Biochemist: A proline in a Cys-Pro-Tyr-Cys motif marks this site on our target, glutaredoxin 1 from Rickettsia prowazekii.

The target reads: MNKSILHTIIIYTLASCPYCIKAKALLDKKNVIYEEIEVSNLTQEEKEKFIKKSGGKSTVPQIFIDNMHVGGCDDLFNLEKEGRLDKLLEHQPKN

The starting antibody Fv, numbered sequentially along each chain, reads: VH: QVQLVQSGAEVKKPGASVKVSCKAFGYTFTDAFMHWVRQAPGQGLEWVGWIYPYSGKTNYAQKFQGRVTMTRDTSISTAYMELSRLRSDDTAVYYCARQDFFLDFFDIWGQGTMVTVSS VL: DIQMTQSPSSVSASVGDRVTIACRASESIRKDLNWYQQRPGKAPQLLIYAATNLQSGVPSRFSGSGSGTDFTLTINSLQPEDFATYYCQQAHMYPFTFGGGTKLEIK

Structure prediction before any mutation:
């Protein structure tokens, strides 16, 4: 949280989740680099921290851009529909 | 007008492979997922998997993993499904179906391709 | 995998009847349910998405209801062109799965 030059995208996912696939597909279309965290690989402690970071939500996907909780798939796609997603991604490393 | 046009019927022997094509018209091919769904004669619908033409990423139903390969050629807006080591219970009509990027359903379907596997 | 159970498997009805088709999921799929119509010899066509939303161009005599595990497609005032097989499909998790279908035959 103290170092602002690191621009990151983190998405929490499950392989069986179609909404996770849609969210990743949108990020892929933006040519941005993101870290994917498979929630089935988390310890119980890590799952509790994930839920707390996500405002109490245990569902996937959950998306973070520069440590700001964007929300889930619908939230990401609403940003795209509103023309606001590109601005949020402007400083991200590109593929 | 948006449409999907598939290749013609195929007759194959057990153990062979088949490659079905699906050409997209009237929309940006890379702005949607392409799904494949099959239907055995007189039976219901079975999801095979999808390809995302923008990236070429795929997702297959577990029962087809290792036998199905989905590809695309973005220069001709065409998706392909290849199924190998065919057996008689692969006899079905194979449909391609579009899922628009912002939708959660199959809004446009190809006409279907009959694949018959017989000895 | 989420199993989708459709009932009845077939129904015979007259023009003008009200027909109800049920679809049950083996676990909650919230509202991630679609209904398709397939006329003989044709590809499926979307009728209803997200359990209750009528696709553009679909007659208002079609309606969908339900959430969680229990879903219903209703056809009010059945027409001759409604002779078809109807499939529910869950879009909640991979693999996507379909109900076994309901064949609607017109007397």
């Amino acid at each position: 949280m103290n170092k602002s030059i690191l621009h990151t995208i983190i998405i929490y996912t499950l392989a069986s989740c179609p909404y996770c696939i849609k969210a990743k597909a949108l990020l892929d279309k933006k040519n941005v680099i993101y870290e994917e965290i498979e929630v089935s690989n988390l310890t119980q402690e890590e799952k509790e921290k994930f839920i707390k970071k996500s405002g109490g939500k245990s569902t996937v996907p959950q998306i973070f851009i520069d440590n700001m909780h964007v929300g889930g798939c619908d939230d990401l796609f609403n940003l795209e529909k509103e023309g606001r997603l590109d601005k949020l991604l402007e400083h991200q490393p590109k593929n | 007008q948006v449409q999907l046009v598939q290749s013609g019927a195929e007759v194959k022997k057990p153990g062979a492979s088949v490659k079905v094509s699906c050409k997209a018209f009237g929309y940006t091919f890379t702005d949607a997922f392409m799904h494949w769904v099959r239907q055995a004669p007189g039976q219901g619908l079975e999801w095979v998997g999808w390809i995302y033409p923008y990236s070429g990423k795929t997702n297959y139903a577990q029962k087809f993993q290792g036998r199905v390969t989905m590809t695309r050629d973005t220069s001709i807006s065409t998706a392909y499904m290849e199924l190998s080591r065919l057996r008689s219970d692969d006899t079905a009509v194979y449909y391609c179906a579009r899922q628009d990027f912002f939708l959660d359903f199959f809004d446009i379907w190809g006409q279907g391709t009959m694949v018959t596997v017989s000895s | 995998d989420i199993q989708m159970t459709q009932s009845p498997s077939s129904v015979s009805a007259s023009v003008g009847d009200r027909v109800t088709i049920a679809c049950r999921a083996s676990e909650s799929i919230r509202k991630d349910l679609n209904w398709y119509q397939q006329r003989p010899g044709k590809a499926p066509q979307l009728l209803i998405y997200a359990a209750t939303n009528l696709q553009s161009g679909v007659p208002s005599r079609f309606s969908g209801s339900g959430s969680g595990t229990d879903f219903t497609l209703t056809i009010n005032s059945l027409q001759p062109e409604d002779f078809a097989t109807y499939y529910c499909q869950q879009a909640h998790m991979y693999p996507f799965t379909f109900g076994g279908g309901t064949k609607l035959e017109i007397k």

Structural biologist: Every structure and outcome here is computed, and none rests on a binding measurement.

Biochemist: Heavy-chain Tyr52 rests on target Ala25 and hydrogen-bonds to its backbone. Would you expect valine in place of Tyr52 to destabilise the complex?

Structural biologist: No, predicted stability stays about the same. Valine makes no steady contact, and neighbouring contacts with target Ala25 and Leu26 lapse, so the contacts don't explain this tolerance. The start remains our working design.

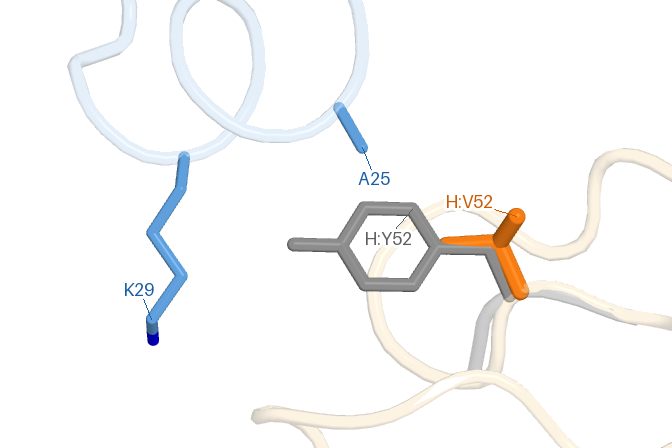
Valine (orange) in place of heavy-chain Tyr52 (gray), with target Ala25 and Lys29 (blue). Each close-up shows one of several predicted models, with close polar atoms joined by dashes; only those that persist from model to model count as bonds in the text.

Biochemist: Take phenylalanine in place of heavy-chain Tyr54, with aspartate in place of light-chain Lys31. The tyrosine touches target Asp28 and Lys29 and hydrogen-bonds to Asn31; the light-chain lysine has no steady partner. Does this variant hold on more tightly?

Structural biologist: Seemingly not; its modelled grip stays similar. Phenylalanine preserves the packing and the new aspartate finds no partner, suggesting the lost hydrogen bond is dispensable. Neither substitution is kept.

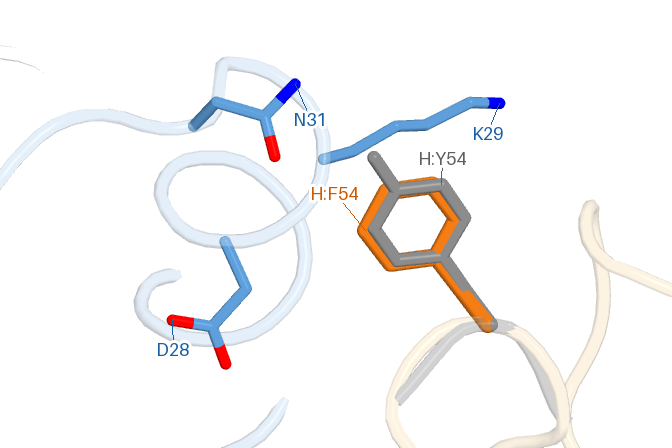
Phenylalanine in place of heavy-chain Tyr54, with target Asp28, Lys29 and Asn31.

Biochemist: Now phenylalanine in place of heavy-chain Tyr52, the partner of target Ala25, and glutamate in place of light-chain Arg30, which grazes target Tyr19. A stronger binder than the working design, or a weaker one?

Structural biologist: Neither; it is predicted to bind about equally. The new ring meets target Ala25 and Lys29, while glutamate makes no lasting contact. Heavy-chain Lys57 gains a hydrogen bond to target Tyr34, but heavy-chain Phe33 leaves target Lys22. These changes may cancel, and the working design stands.

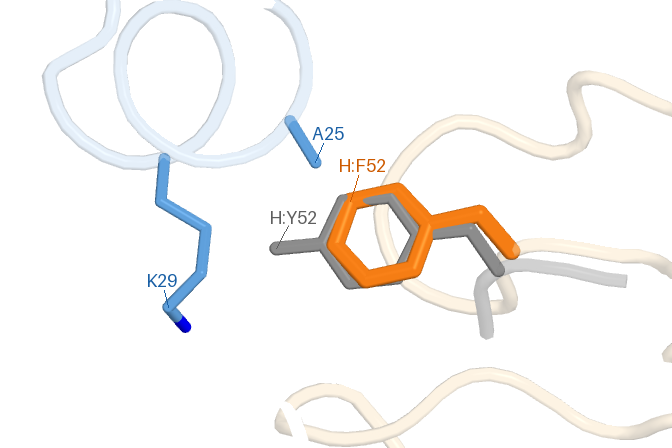
Phenylalanine in place of heavy-chain Tyr52, with target Ala25 and Lys29.

Biochemist: In the light chain, consider serine in place of Met93 and phenylalanine in place of Tyr94. Both originals touch target Ser16; the tyrosine also bonds to it backbone to backbone and covers target Cys17, Pro18 and Ile21. Is binding diminished?

Structural biologist: No, predicted binding is about unchanged. Those contacts survive, probably because none needs the tyrosine hydroxyl, though light-chain Asp32 loses its packing against target Tyr19. Neither substitution carries forward.

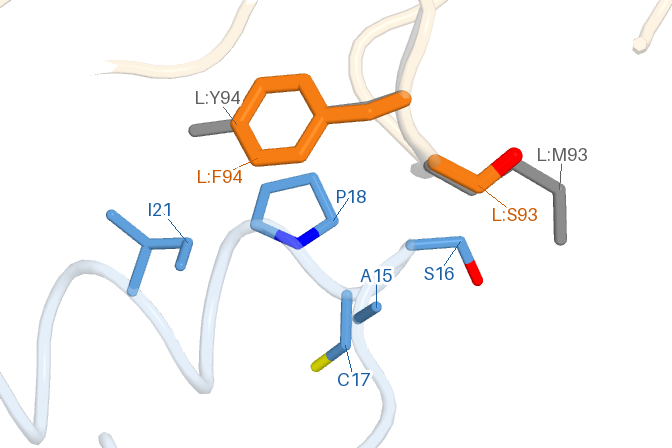
Serine and phenylalanine in place of light-chain Met93 and Tyr94, with target Ser16, Cys17, Pro18 and Ile21.

Biochemist: The next step puts histidine in place of heavy-chain Tyr54, beside target Asp28, Lys29 and Asn31, and leucine in place of heavy-chain Asp104, which forms a salt bridge with target Lys22. Would you expect that to destabilise the complex?

Structural biologist: No, the modelled complex is slightly stabilised, and both join the working design. Histidine keeps the packing and trades the Asn31 hydrogen bond for one to the Asp28 backbone. Leucine lies against target Pro18 and Tyr19, while target Lys22 bonds to the backbone of heavy-chain Phe102. Nonpolar packing may repay the lost salt bridge, but neither substitution can be credited alone.

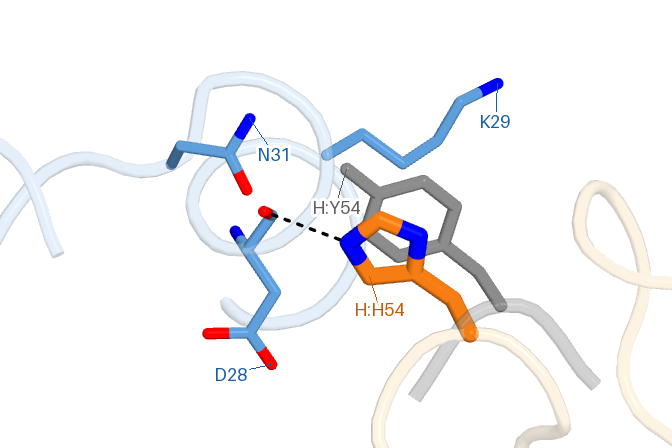
Histidine in place of heavy-chain Tyr54, with target Asp28, Lys29 and Asn31.

Biochemist: Heavy-chain Phe101 sits against target Ala25, Leu26, Lys29 and Phe77. With isoleucine in its place, does the antibody hold on more tightly?

Structural biologist: Seemingly yes, by the prediction, so isoleucine stays. It retains Leu26 and Phe77, while heavy-chain Phe33 and Phe102 pick up target Lys22 and Glu80, respectively. A smaller, branched hydrophobe may let its neighbours settle closer.

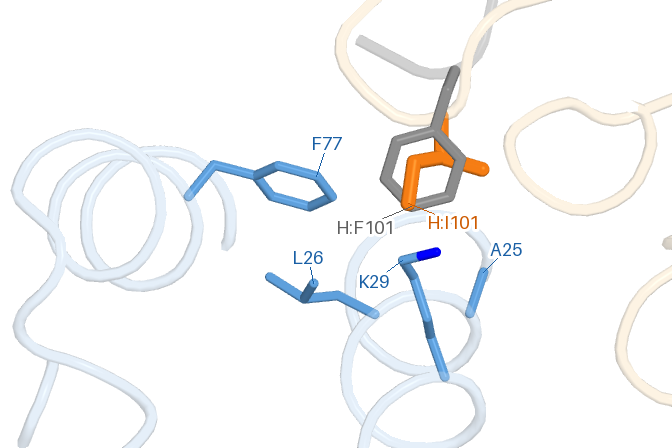
Isoleucine in place of heavy-chain Phe101, with target Ala25, Leu26, Lys29 and Phe77.

Biochemist: Now tyrosine in place of heavy-chain Phe33, which touches target Ile21, Lys22 and Ala25, and asparagine in place of light-chain Tyr94, which covers target Ser16 through Pro18 and Ile21. Stronger or weaker?

Structural biologist: A far weaker binder is predicted, and both are dropped. The antibody docks differently, with the new tyrosine on target Asn67 and the new asparagine at target Asp66 and Met68. A buried hydroxyl or a missing ring could upset the original fit; this pair cannot separate them.

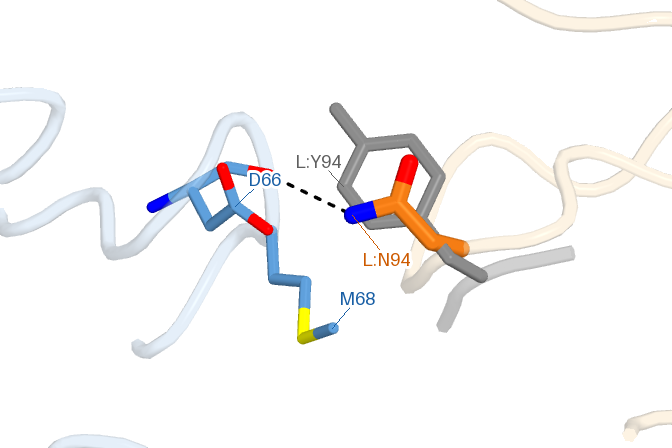
Asparagine in place of light-chain Tyr94, with the old binder laid onto the new pose beside target Asp66 and Met68.

Biochemist: Consider serine in place of heavy-chain His54, which holds target Asp28 and Lys29, and asparagine in place of light-chain Met93, which touches target Ser16. Is binding diminished?

Structural biologist: Yes, computed binding is diminished, so neither stays. The new serine only brushes Lys29, the asparagine skims the Ser16 loop, and heavy-chain Lys57 loses its bond to target Tyr34. Shorter side chains may fall out of reach, although light-chain position 93 tolerates serine in an earlier pair.

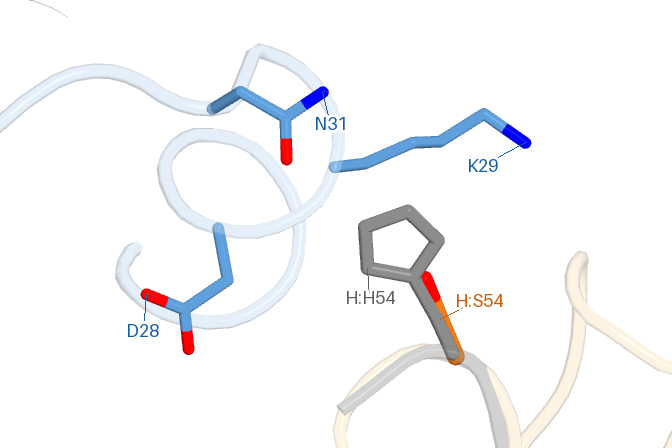
Serine in place of heavy-chain His54, with target Asp28, Lys29 and Asn31.

Biochemist: Would you expect leucine in place of heavy-chain Tyr52, still bonded to target Ala25, to destabilise the complex?

Structural biologist: Yes, destabilisation is predicted, and tyrosine remains. Leucine touches Ala25 without the hydrogen bond, while heavy-chain His54 loses its bond to target Asp28 and its contact with Lys29. Since valine is tolerated in the starting design, the ring's importance may depend on its neighbours.

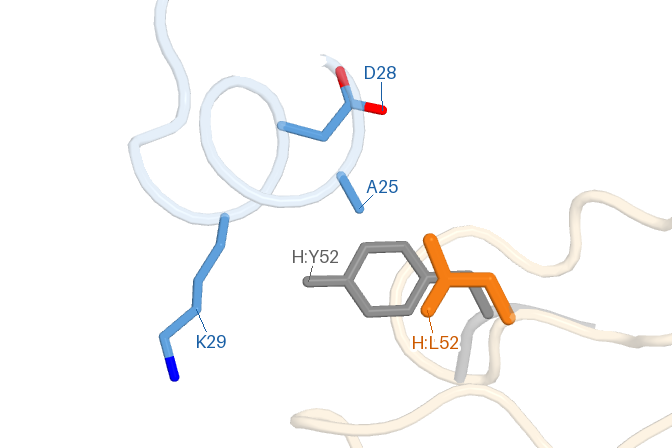
Leucine in place of heavy-chain Tyr52, with target Ala25, Asp28 and Lys29.

Biochemist: Light-chain Arg30 just reaches target Tyr19. Does tyrosine in its place tighten the hold?

Structural biologist: Seemingly not; the predicted grip stays similar, and arginine is retained. The new ring finds no steady partner, so this position probably lies too near the rim to matter much.

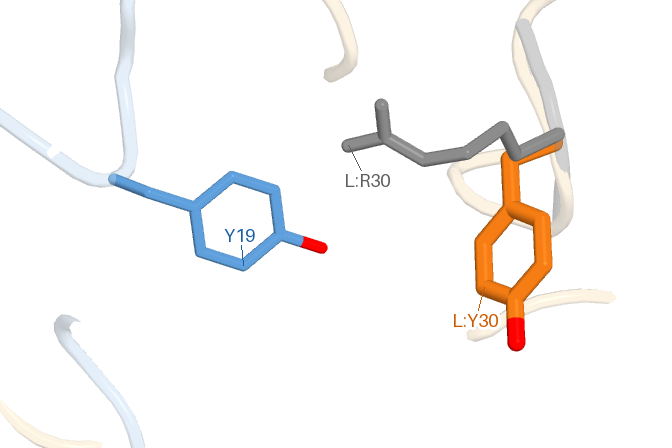
Tyrosine in place of light-chain Arg30, with target Tyr19.

Biochemist: Pair that same substitution with leucine in place of heavy-chain Trp50, which leans on target Ile21. Stronger than the working design, or weaker?

Structural biologist: Neither; modelled binding is about equivalent, and the pair is set aside. Neither newcomer makes steady contact, and several other contacts lapse. A new hydrogen bond from heavy-chain Asn59 to the backbone of target Ala15 may compensate.

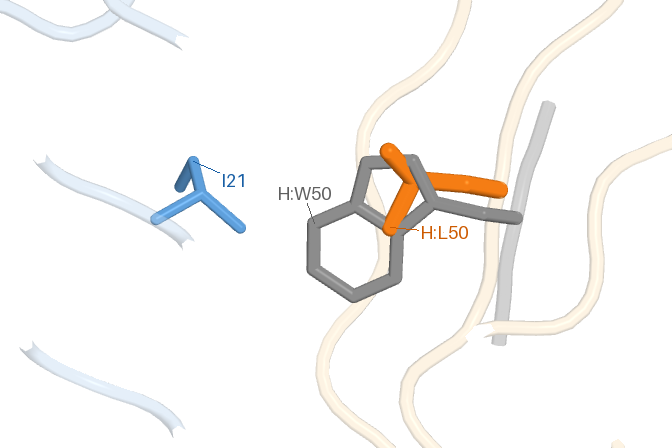
Leucine in place of heavy-chain Trp50, with target Ile21.

Biochemist: In the heavy chain, take tryptophan in place of Phe33 and methionine in place of Trp50. Both originals touch target Ile21, and Phe33 also meets target Lys22 and Ala25. Is binding diminished?

Structural biologist: Yes, predicted binding is greatly diminished, and both are discarded. The antibody cannot be placed reliably, so there are no contacts to interpret. Because position 50 tolerates leucine, I suspect crowding at 33, but neither substitution is isolated.

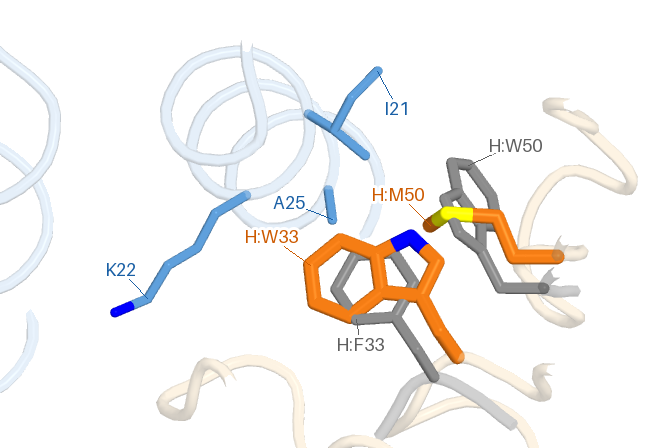
Tryptophan and methionine in place of heavy-chain Phe33 and Trp50, with target Ile21, Lys22 and Ala25.

Biochemist: This step has phenylalanine in place of heavy-chain Tyr52 on its own. Given the tyrosine's hydrogen bond to target Ala25, would you expect a less stable complex?

Structural biologist: No, the complex is predicted to be stabilised, and phenylalanine enters the working design. It spans target Ala25 and Lys29, and heavy-chain Leu104 regains target Pro18. A plain ring may suit the alanine methyl and the lysine's hydrocarbon stem. Its earlier neutral showing could reflect different neighbours or the accompanying glutamate.

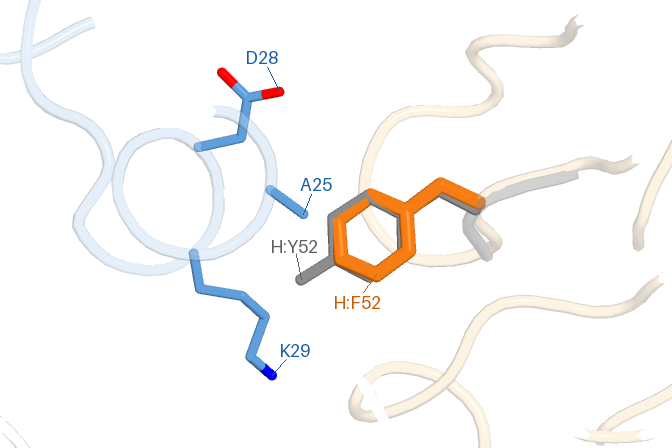
Phenylalanine in place of heavy-chain Tyr52, with target Ala25, Asp28 and Lys29.

Biochemist: Now serine in place of heavy-chain Phe102 and threonine in place of heavy-chain Leu103. The phenylalanine touches target Phe77, Glu80 and Lys81, and its backbone bonds to target Lys22, which the leucine grazes. Does this variant hold on more tightly?

Structural biologist: Seemingly yes, though the predicted gain is slight, and both are kept. Serine preserves the backbone bond and the Phe77 contact, while threonine still only grazes Lys22. The contacts don't explain the improvement.

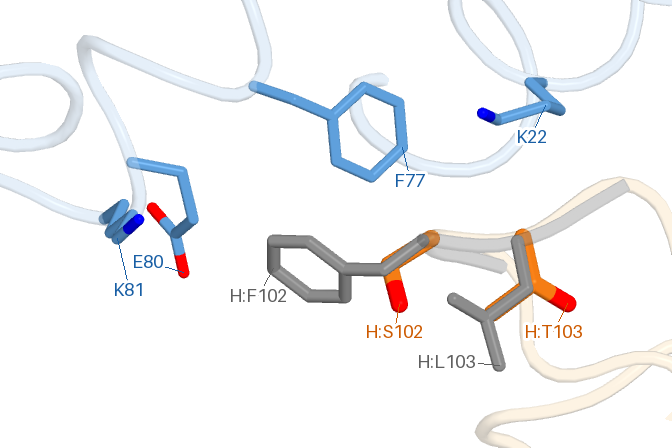
Serine and threonine in place of heavy-chain Phe102 and Leu103, with target Lys22, Phe77, Glu80 and Lys81.

Biochemist: Which variant ranks highest overall?

Structural biologist: That one, carrying heavy-chain Phe52, His54, Ile101, Ser102, Thr103 and Leu104 with the light chain unchanged. It is predicted to bind far better than the start, and its interface is modelled with confidence.

Its sequence is: VH: QVQLVQSGAEVKKPGASVKVSCKAFGYTFTDAFMHWVRQAPGQGLEWVGWIFPHSGKTNYAQKFQGRVTMTRDTSISTAYMELSRLRSDDTAVYYCARQDISTLFFDIWGQGTMVTVSS VL: DIQMTQSPSSVSASVGDRVTIACRASESIRKDLNWYQQRPGKAPQLLIYAATNLQSGVPSRFSGSGSGTDFTLTINSLQPEDFATYYCQQAHMYPFTFGGGTKLEIK

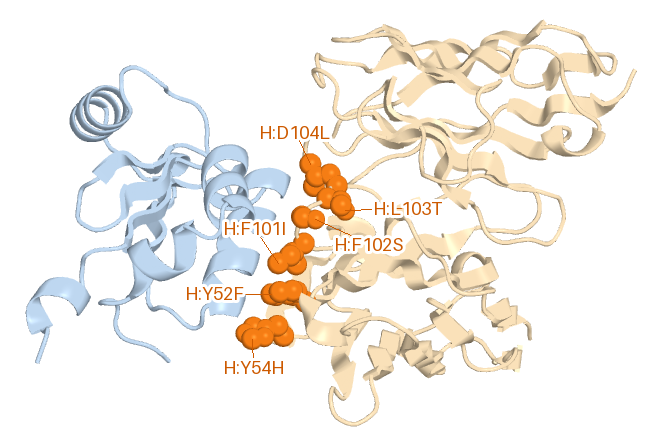
The whole final complex, with the target pale blue, the binder pale orange and side chains that differ from the start as orange spheres.

Biochemist: So what does this target want from a binder?

Structural biologist: The predictions favour nonpolar cover along the target helix from Pro18 to Lys29. In the heavy chain, that means phenylalanines at 33 and 52 around target Ala25, a compact hydrophobe at 101 against target Leu26 and Phe77, and probably leucine at 104 over target Pro18 and Tyr19. Heavy-chain position 54 appears to prefer a ring, while 102 can be small, reaching target Lys22 through its backbone.

Salt bridges from heavy-chain Asp31 and Lys57 to target Lys29 and Asp28 border this patch, though no step tests them. In the light chain, an aromatic residue at 94 covers the target's Ser16 loop.

The predictions argue against leucine at heavy-chain 52 in this setting and, on evidence from pairs only, against shrinking heavy-chain 54, enlarging heavy-chain Phe33 or removing the ring at light-chain 94.